Client: The target is a pyrroline-5-carboxylate reductase family protein from Mycobacteriales.

Target sequence: MTRIAIIGGGKIGEALISGLLQAGHAIRDLVVAEQYQPRAEELIAEYSIRVSTIADAAEGADVIVVAVKPNDVESALTELAKVDLDGDLEQLIVS

Starting antibody Fv: VH: EVQLVESGGGLVQPDGSLRLSCAVSGYSISDIEQLNWIRQTPGKGLEWVASVGKKGFANYNPSVKGRITISRDGSKNTFYLQMNSLRAEDTAVYYCAKIDVEGPSLYTDVWGQGTLVTVSS VL: DIQLTQSPSSLSASVGDRVTITCRASKSISYYDFKFLNWYQQKPGRAPKLLIYAASNLQSGVPSRFSGSGSGTDFTLTISSLQPEDFATYYCQQFYEPPFTFGQGTKVEIK

Predicted complex (target, then binder):
């Protein structure tokens, strides 16, 4: 199954989560990186999605989607650069 | 004041079907952040069965996936748990519960009193 | 699935005793300062009642003799001075990832 890491749980990130579930992706194959606790808990309540750090979400992911606001893209990519994204990564998508 | 009342439990044959209801009063179900169905085997522990979020995304324990469907009817302010292909191990008290994880509102929980489902051999 | 193991499975204690119940998760259920663990009390014939949310936050209306602590895989519920009304079964539950599993319960009996 394709494992998808969604970096950022804001409105763009949530829209991606919702769309992937509606498209038939299993919730167990999704993880979202969100560091603001009240937002993380809202996403868990709605979708039952696993929430983690950027590093943990990216580890072992087949697809990484960067879904943060433009101002936060550089910070998110800096955190991703610290992760050993071995040959298992198939796609990195920046929105 | 939010109250949840389960109904629809009873004796059912193996491989049979049953629909449980969770009637909500004092609060619109369209505003509930998460509604859970949790079951408890008499004399044993608790098991999460299913949940549905405010936007309608439902999630199921793998042990019941494919046999159980959660739904809601806004005109009756009620959640439902449709249970098919029932087995002896589905015998339990079924609770519906509004269990908030921390959000912009105060953290709260509200549970119904439970409804007993017995699957006889 | 994340397994939660409570210790002890049961205990007997006197009014006024300090009671400690532990819950161990099969993998970490915390990250940053987030701790995805709730504690519930259940009296016979009643639905469970939330006591502690997010490991250490006391739910409104719950007596201050109840407290929770822990992180990672190891969590503790403490009753500082056991009261007769505390006779119940206590459950931990993780809400880190589905299925949102419960511990097997700890039955507290008053001597």
């Amino acid at each position: 199954m394709t494992r998808i890491a969604i970096i950022g749980g804001g409105k763009i990130g949530e829209a991606l989560i919702s769309g992937l579930l509606q498209a038939g992706h299993a919730i167990r194959d999704l993880v979202v990186a969100e560091q603001y606790q009240p937002r993380a808990e809202e996403l868990i309540a709605e979708y039952s999605i696993r929430v983690s750090t950027i590093a943990d979400a990216a580890e072992g992911a087949d697809v990484i989607v960067v879904a943060v606001k433009p101002n936060d893209v550089e910070s998110a990519l800096t955190e991703l650069a610290k992760v050993d994204l071995d040959g298992d990564l198939e796609q990195l998508i920046v929105s | 004041e939010v109250q949840l009342v389960e109904s629809g439990g009873g004796l059912v044959q193996p491989d049979g079907s049953l629909r449980l209801s969770c009637a909500v009063s004092g609060y619109s179900i369209s505003d509930i952040e998460q509604l859970n169905w949790i079951r408890q085997t008499p004399g044993k522990g608790l098991e999460w069965v299913a949940s549905v979020g405010k936007k309608g995304f439902a999630n199921y324990n793998p042990s019941v996936k494919g046999r159980i469907t959660i739904s809601r009817d806004g005109s009756k302010n009620t959640f439902y748990l449709q249970m098919n292909s029932l087995r002896a191990e589905d015998t339990a008290v079924y609770y519906c519960a509004k269990i908030d994880v921390e959000g912009p509102s105060l953290y709260t929980d509200v549970w119904g009193q439970g409804t007993l489902v017995t699957v006889s051999s | 699935d994340i397994q939660l193991t409570q210790s002890p499975s049961s205990l007997s204690a006197s009014v006024g005793d300090r009671v400690t119940i532990t819950c161990r998760a099969s993998k970490s259920i915390s990250y940053y300062d987030f701790k995805f663990l709730n504690w519930y009390q259940q009296k016979p014939g009643r639905a469970p009642k939330l006591l502690i949310y997010a490991a250490s936050n006391l739910q409104s209306g719950v007596p201050s003799r109840f407290s929770g602590s822990g992180s990672g895989t190891d969590f503790t519920l403490t009753i500082s001075s056991l009261q007769p009304e505390d006779f119940a079964t206590y459950y931990c539950q993780q809400f880190y990832e589905p299925p949102f599993t419960f511990g097997q319960g700890t039955k507290v009996e008053i001597k």

Consultant: Every structure and binding outcome here is predicted, and none is measured.

Client: What does LC F100P do in the first round?

Consultant: Numbering is sequential along each chain; antibody residues carry HC (heavy) or LC (light), and unlabelled ones are the target's. LC Phe100, in CDR-L3, rests on Ser48. Predicted binding is essentially unchanged. Proline makes no lasting contact, so the ring seems dispensable in this pose. The starting design remains the baseline.

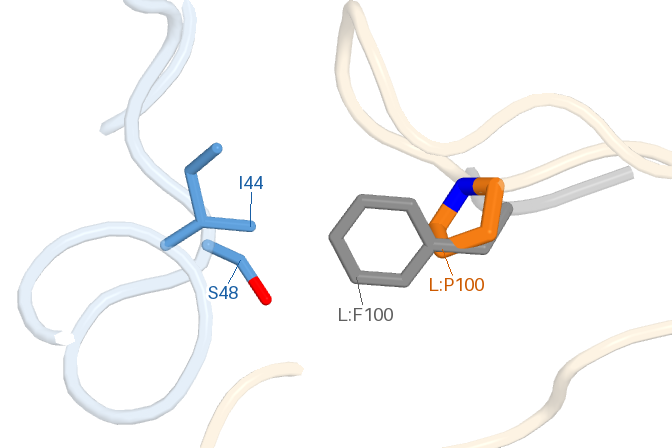
LC F100P near target Ile44 and Ser48, with the old side chain gray, the new one orange and target residues blue. Throughout, dashed lines are the polar contacts of just the one model drawn; only those that persist from model to model count as bonds in the text.

Client: What about HC L106I with LC P98I?

Consultant: HC Leu106, in CDR-H3, has no stable contact, and LC Pro98 lies against Ser48. Together they improve predicted binding and become the baseline. HC Ile106 and HC Tyr107 now reach Glu41, while LC Ile98 meets Arg28 and hydrogen-bonds to it through the backbone. Unlike proline, isoleucine has a backbone NH to offer, but either mutation could be responsible.

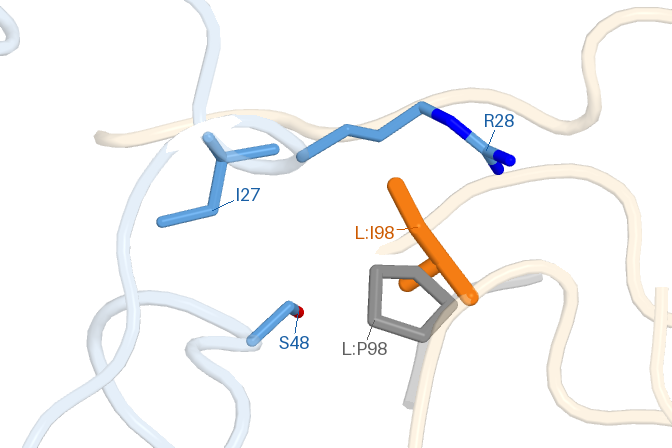
LC P98I with target Ile27, Arg28 and Ser48.

Client: And LC F34Y?

Consultant: This CDR-L1 phenylalanine nestles against Glu34 through Gln37, Ala40 and Val51. Predicted binding is reduced, so the baseline stays. Tyrosine keeps only Gln37, suggesting that the added hydroxyl cannot fit where the ring sat.

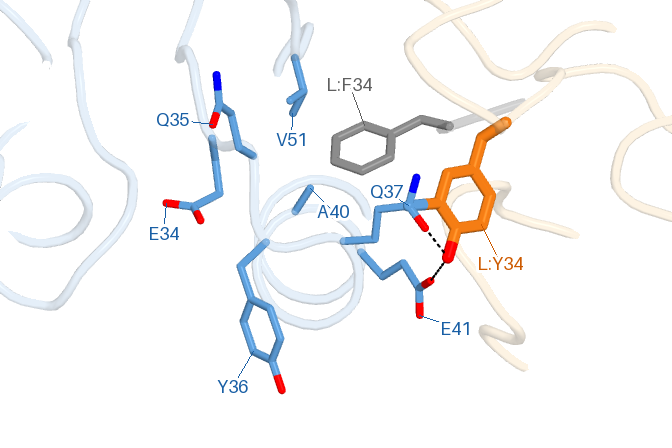
LC F34Y among target Glu34, Gln37, Ala40 and Val51.

Client: How does HC S105V fare with LC F95T?

Consultant: HC Ser105 grazes Glu41, and LC Phe95 grazes Ile44. The pair reduces predicted binding and is dropped. Neither replacement holds a contact, and the antibody shifts, bringing HC Lys55 near the like-charged Arg39. These peripheral residues may support the loops' shape.

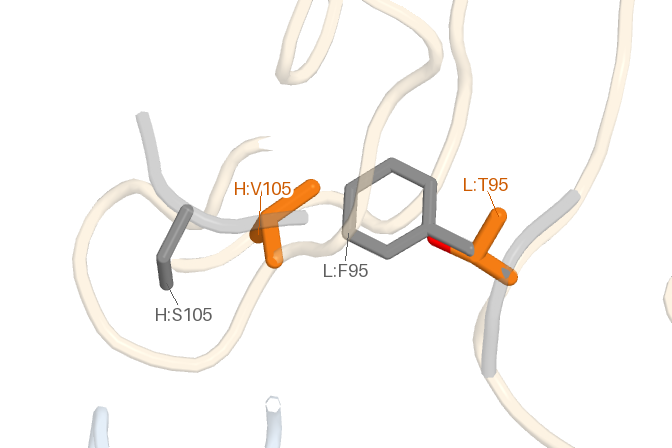
HC S105V and LC F95T, with the old binder overlaid on the new pose and no target residue near enough to draw.

Client: What happens with HC Q34Y, HC I106V and LC F34H?

Consultant: HC Gln34, in CDR-H1, hydrogen-bonds to Ala45's backbone, HC Ile106 leans on Glu41, and LC Phe34 fills its patch around Gln37. Predicted binding is reduced, and none is kept. Tyrosine loses the hydrogen bond and the shorter valine loses Glu41. Histidine bonds to Glu34's backbone but covers less of the patch. Any of these losses could matter.

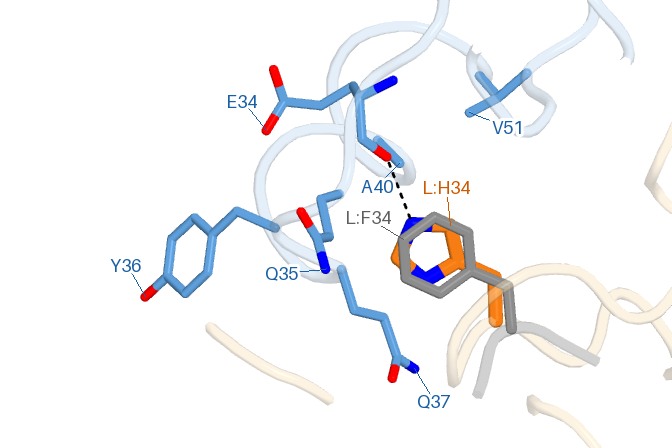
LC F34H with target Glu34, Gln37, Ala40 and Val51.

Client: And LC D33N?

Consultant: LC Asp33 only brushes Gln37. Removing its charge leaves predicted binding about unchanged, and the baseline stands. Asparagine sits just as loosely, so this charge probably contributes little.

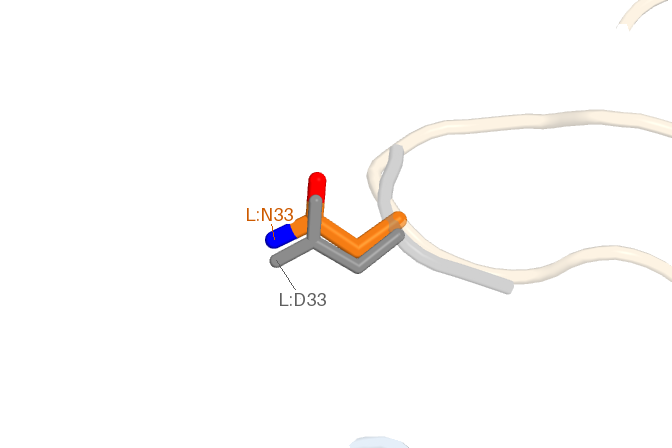
LC D33N, with no target residue near enough to draw.

Client: What about HC F57H with LC F34G?

Consultant: HC Phe57, in CDR-H2, lies across Ser18, Leu21, Gln22 and Tyr47, while LC Phe34 still covers the Gln37 patch. Predicted binding is reduced, so both phenylalanines stay. Histidine gains hydrogen bonds to Glu46 but leaves the helix carrying Leu21, and glycine scarcely reaches Gln37. The polar gains apparently cannot repay the lost packing.

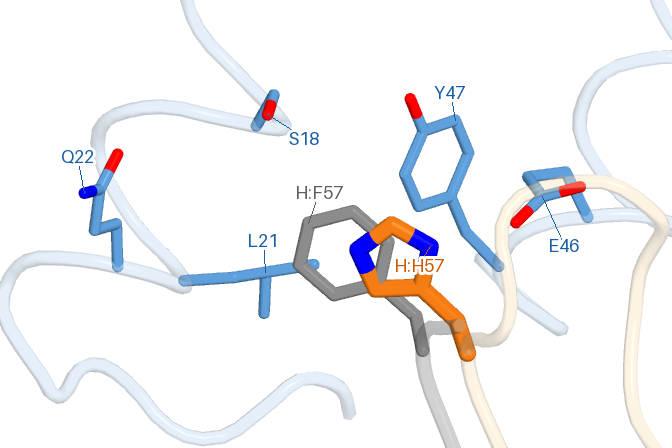
HC F57H with target Ser18, Leu21, Gln22, Glu46 and Tyr47.

Client: How about HC N59Y with LC Y96E?

Consultant: HC Asn59, also in CDR-H2, hydrogen-bonds to Ser48 and Tyr47's backbone. LC Tyr96, in CDR-L3, lies against Arg50. With predicted binding reduced, the pair is set aside. HC Tyr59 reaches Ile27 and keeps the Tyr47 bond, but loses the Ser48 bond. LC Glu96 forms no salt bridge with Arg50, so giving up that ring may be the cost, though neither mutation is isolated.

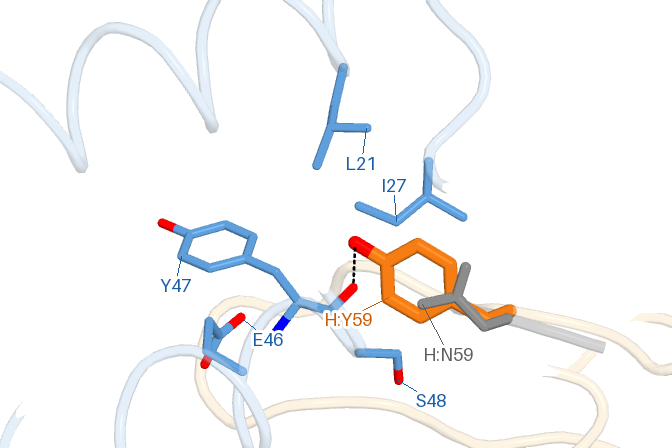
HC N59Y with target Ile27, Tyr47 and Ser48.

Client: And HC K54I with LC E97R?

Consultant: HC Lys54 makes a backbone hydrogen bond to Glu46, and LC Glu97 is in faint contact with Arg50. Predicted binding is greatly reduced, and the baseline holds. Isoleucine loses the bond, while the new arginine puts positive charge beside Arg50. Repulsion and a disturbed CDR-H2 are both plausible causes.

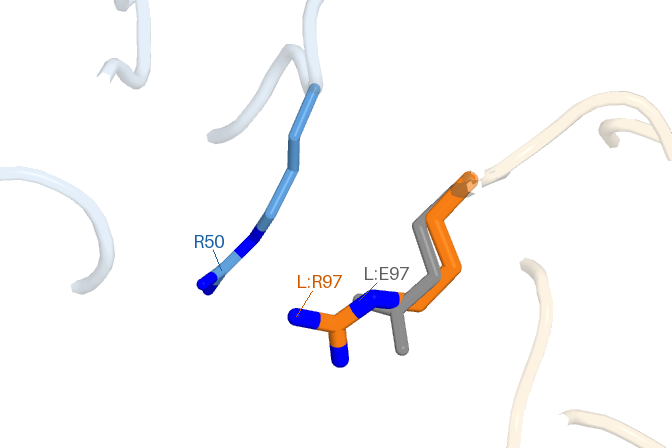
LC E97R beside target Arg50.

Client: What comes of HC S51V, HC K55Y and LC Y32P?

Consultant: HC Ser51 skims Ser48. HC Lys55 forms a salt bridge with Glu14 and a backbone bond to Glu46, and LC Tyr32 touches Gln35 and Thr53. This set sharply reduces predicted binding and is discarded. Valine still only skims Ser48, proline loses Gln35, and tyrosine loses both of the lysine's polar links. That last loss is a likely contributor on such an acidic surface.

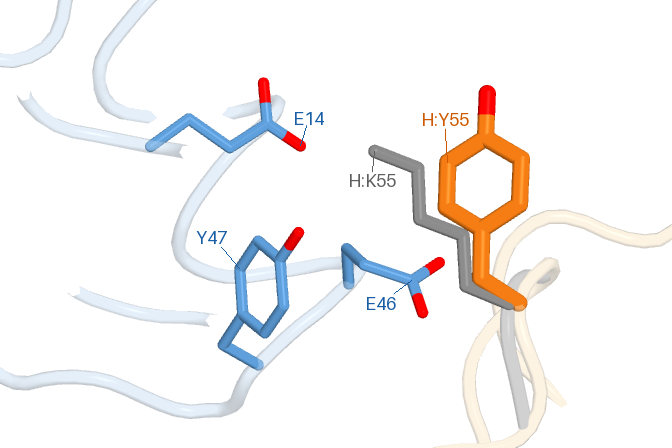
HC K55Y with target Glu14, Glu46 and Tyr47.

Client: What about HC N59L alone?

Consultant: It replaces the asparagine bonded to Tyr47 and Ser48. Predicted binding is greatly reduced, so the baseline stays. No reliable pose emerges to inspect. Leucine's side chain cannot hydrogen-bond, and perhaps it offers too little packing in exchange.

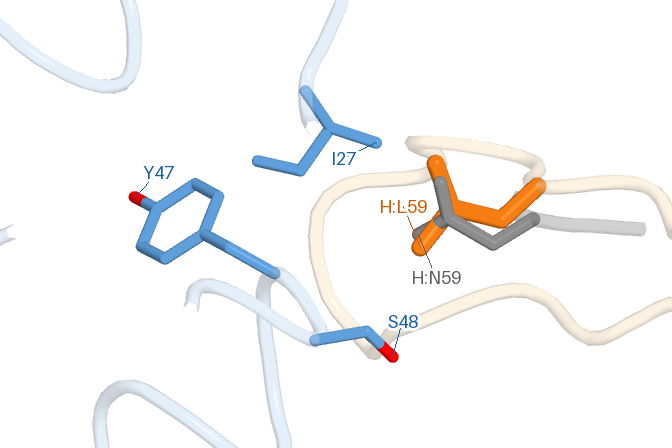
HC N59L near target Ile27, Tyr47 and Ser48.

Client: And HC E33K, HC N59F and LC F36Y?

Consultant: HC Glu33 hovers by Ala45 and Glu46, HC Asn59 has those same hydrogen bonds, and LC Phe36 rests on Ile44. Predicted binding is improved, making this the baseline. The pose shifts: HC Phe59 settles on Ile27 and Tyr47, LC Tyr36 moves to Arg50, and HC Val101 presses on Glu41 and Ile44. A broad ring may repay the lost bonds where leucine does not. HC Lys33 makes little contact but may suit the acidic helix nearby. The three share the credit.

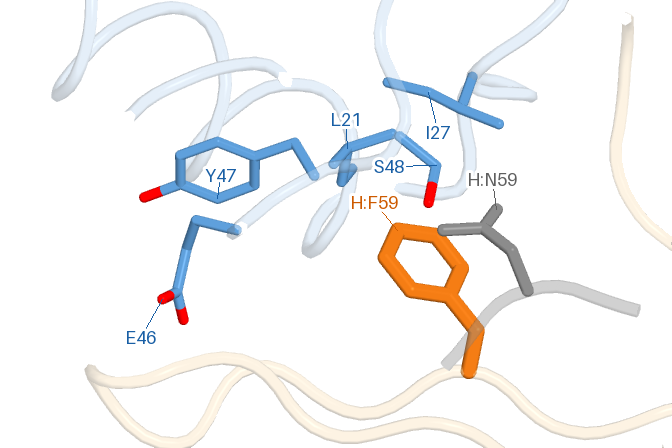
HC N59F with target Leu21, Ile27, Tyr47 and Ser48.

Client: How do HC G53K and HC E102R fare?

Consultant: HC Gly53 lightly touches Ala45 and Glu46, and HC Glu102 lightly touches Glu41. Predicted binding is severely reduced, and neither is kept. The pose is too uncertain to give contacts. Lysine may crowd a turn that needs glycine, but that is conjecture. Nearby acids do not guarantee that positive charge helps.

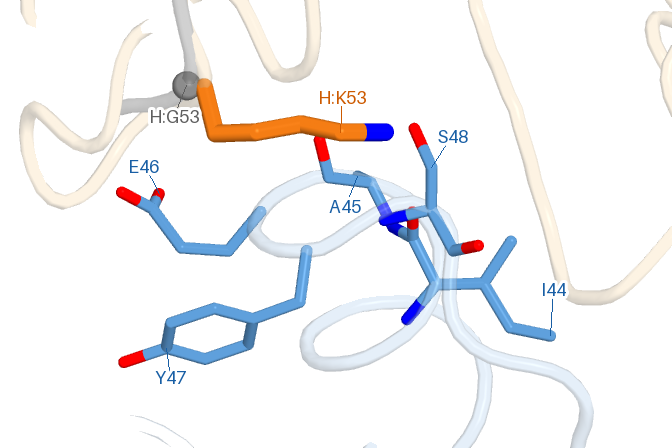
HC G53K, overlaid on the earlier design's pose, with target Ala45, Glu46 and Tyr47.

Client: What about LC E97D?

Consultant: In the current pose, LC Glu97 lies against Arg28. The mutation improves predicted binding and joins the baseline. Aspartate forms a salt bridge with Arg28, and LC Ile98 and LC Phe100 now meet Ile27. The shorter side chain probably positions the charge better and lets CDR-L3 sit closer.

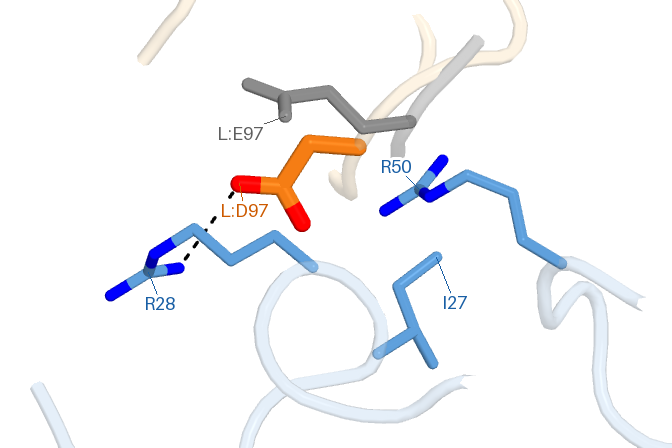
LC E97D with target Ile27, Arg28 and Arg50.

Client: And HC Q34R, HC I106T and LC Y96F?

Consultant: HC Gln34 hydrogen-bonds to Ser48 and Ala45's backbone, and HC Ile106 covers Ile44 and Ser48. LC Tyr96 lies along Arg50 and bonds to it through the backbone. Predicted binding is roughly unchanged, as is the choice of baseline. Arginine bonds to the backbone of Ala45 and Glu46, threonine retains little contact, and phenylalanine keeps the packing without the bond. Gains and losses may cancel.

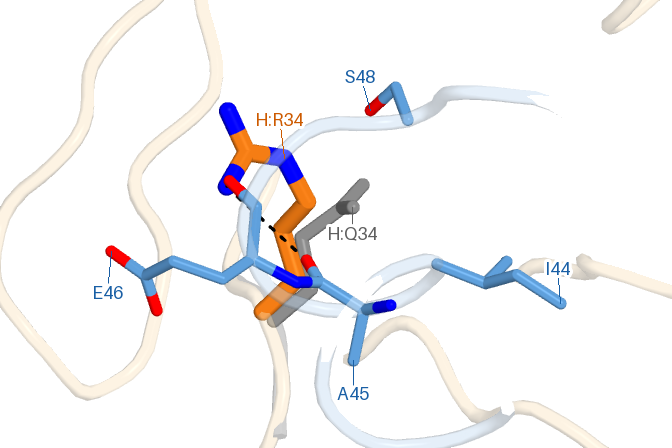
HC Q34R with target Ala45, Glu46 and Ser48.

Client: What does LC Y96F do alone?

Consultant: It removes the hydroxyl from the ring lying along Arg50. Predicted binding is effectively unchanged, so tyrosine stays. Both the packing and the backbone bond survive, suggesting that the hydroxyl is unnecessary.

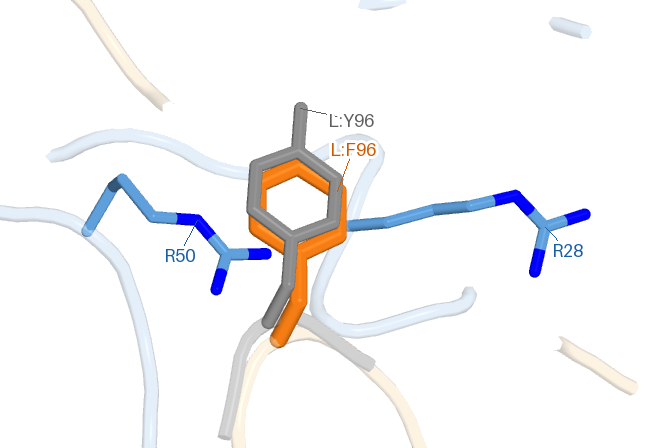
LC Y96F with target Arg28 and Arg50.

Client: How about HC K55V, LC Y96Q and LC I98Y?

Consultant: HC Lys55 pairs with Glu14 and bonds to Glu46, despite nearby Arg39. LC Tyr96 holds Arg50, and LC Ile98 touches Ile27. The combination greatly reduces predicted binding and is dropped. Valine keeps the Glu46 backbone bond but loses the salt bridge, and glutamine largely releases Arg50. LC Tyr98 adds a bond to Ser48, apparently too little to compensate.

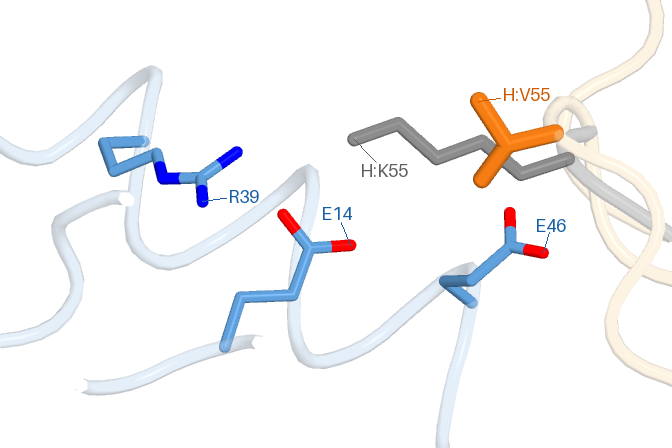
HC K55V with target Glu14, Arg39 and Glu46.

Client: And HC V101I with LC Y32F?

Consultant: HC Val101 sits on Glu41, Ile44 and Ala45, while LC Tyr32 touches Asp56 and hydrogen-bonds to Glu59. Predicted binding is about unchanged, and the baseline stays. Isoleucine covers the same residues, and phenylalanine rests on Asp56 and Glu59 without the bond. Both sites seem to tolerate close relatives.

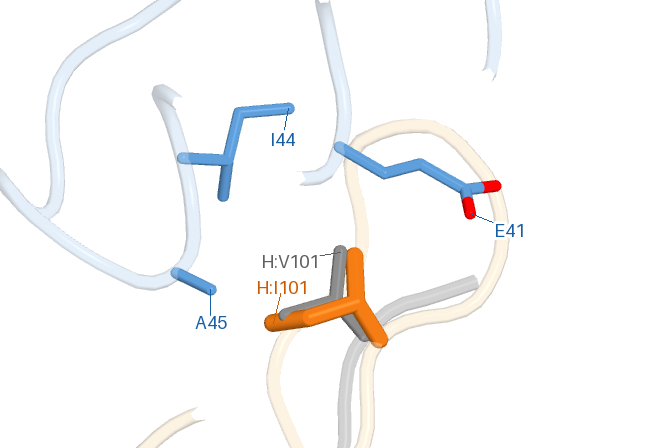
HC V101I with target Glu41, Ile44 and Ala45.

Client: Which design is best overall?

Consultant: The one carrying HC E33K, N59F and L106I, with LC F36Y, E97D and P98I. Its predicted binding is greatly improved over the start, and its modelled interface is confident.

Final sequence: VH: EVQLVESGGGLVQPDGSLRLSCAVSGYSISDIKQLNWIRQTPGKGLEWVASVGKKGFAFYNPSVKGRITISRDGSKNTFYLQMNSLRAEDTAVYYCAKIDVEGPSIYTDVWGQGTLVTVSS VL: DIQLTQSPSSLSASVGDRVTITCRASKSISYYDFKYLNWYQQKPGRAPKLLIYAASNLQSGVPSRFSGSGSGTDFTLTISSLQPEDFATYYCQQFYDIPFTFGQGTKVEIK

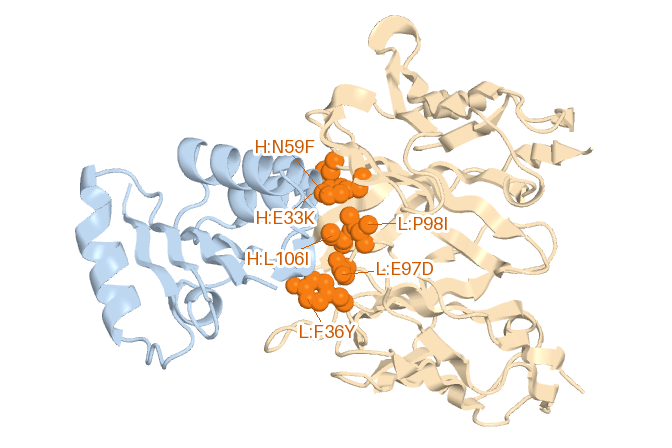
The final complex, with the target pale blue, the binder pale orange and side chains that differ from the start as orange spheres.

Client: What does this target want from a binder?

Consultant: The predictions favor a CDR-H2 that grips Glu46 through backbone hydrogen bonds, with HC Lys55 paired to Glu14 and phenylalanines at HC 57 and 59 covering Leu21, Ile27 and Tyr47. Branched hydrophobic residues at HC 101 and 106 suit the surface around Ile44, and a hydrogen-bond donor at HC 34 suits Ala45's backbone.

On the light chain, they favor aspartate at LC 97 for Arg28, the best isolated gain, with an aromatic ring at LC 96 against Arg50 and isoleucine at LC 98 against Ile27. LC Phe34 is preferred in the earlier pose, though it is not a main contact in the final one.

They disfavor leucine at HC 59 and tyrosine at LC 34. With less certainty, since these mutations come in combinations, they also argue against losing HC Lys55, enlarging HC Gly53, placing positive charge at LC 97, or trading the rings at HC 57 and LC 96 for polar side chains.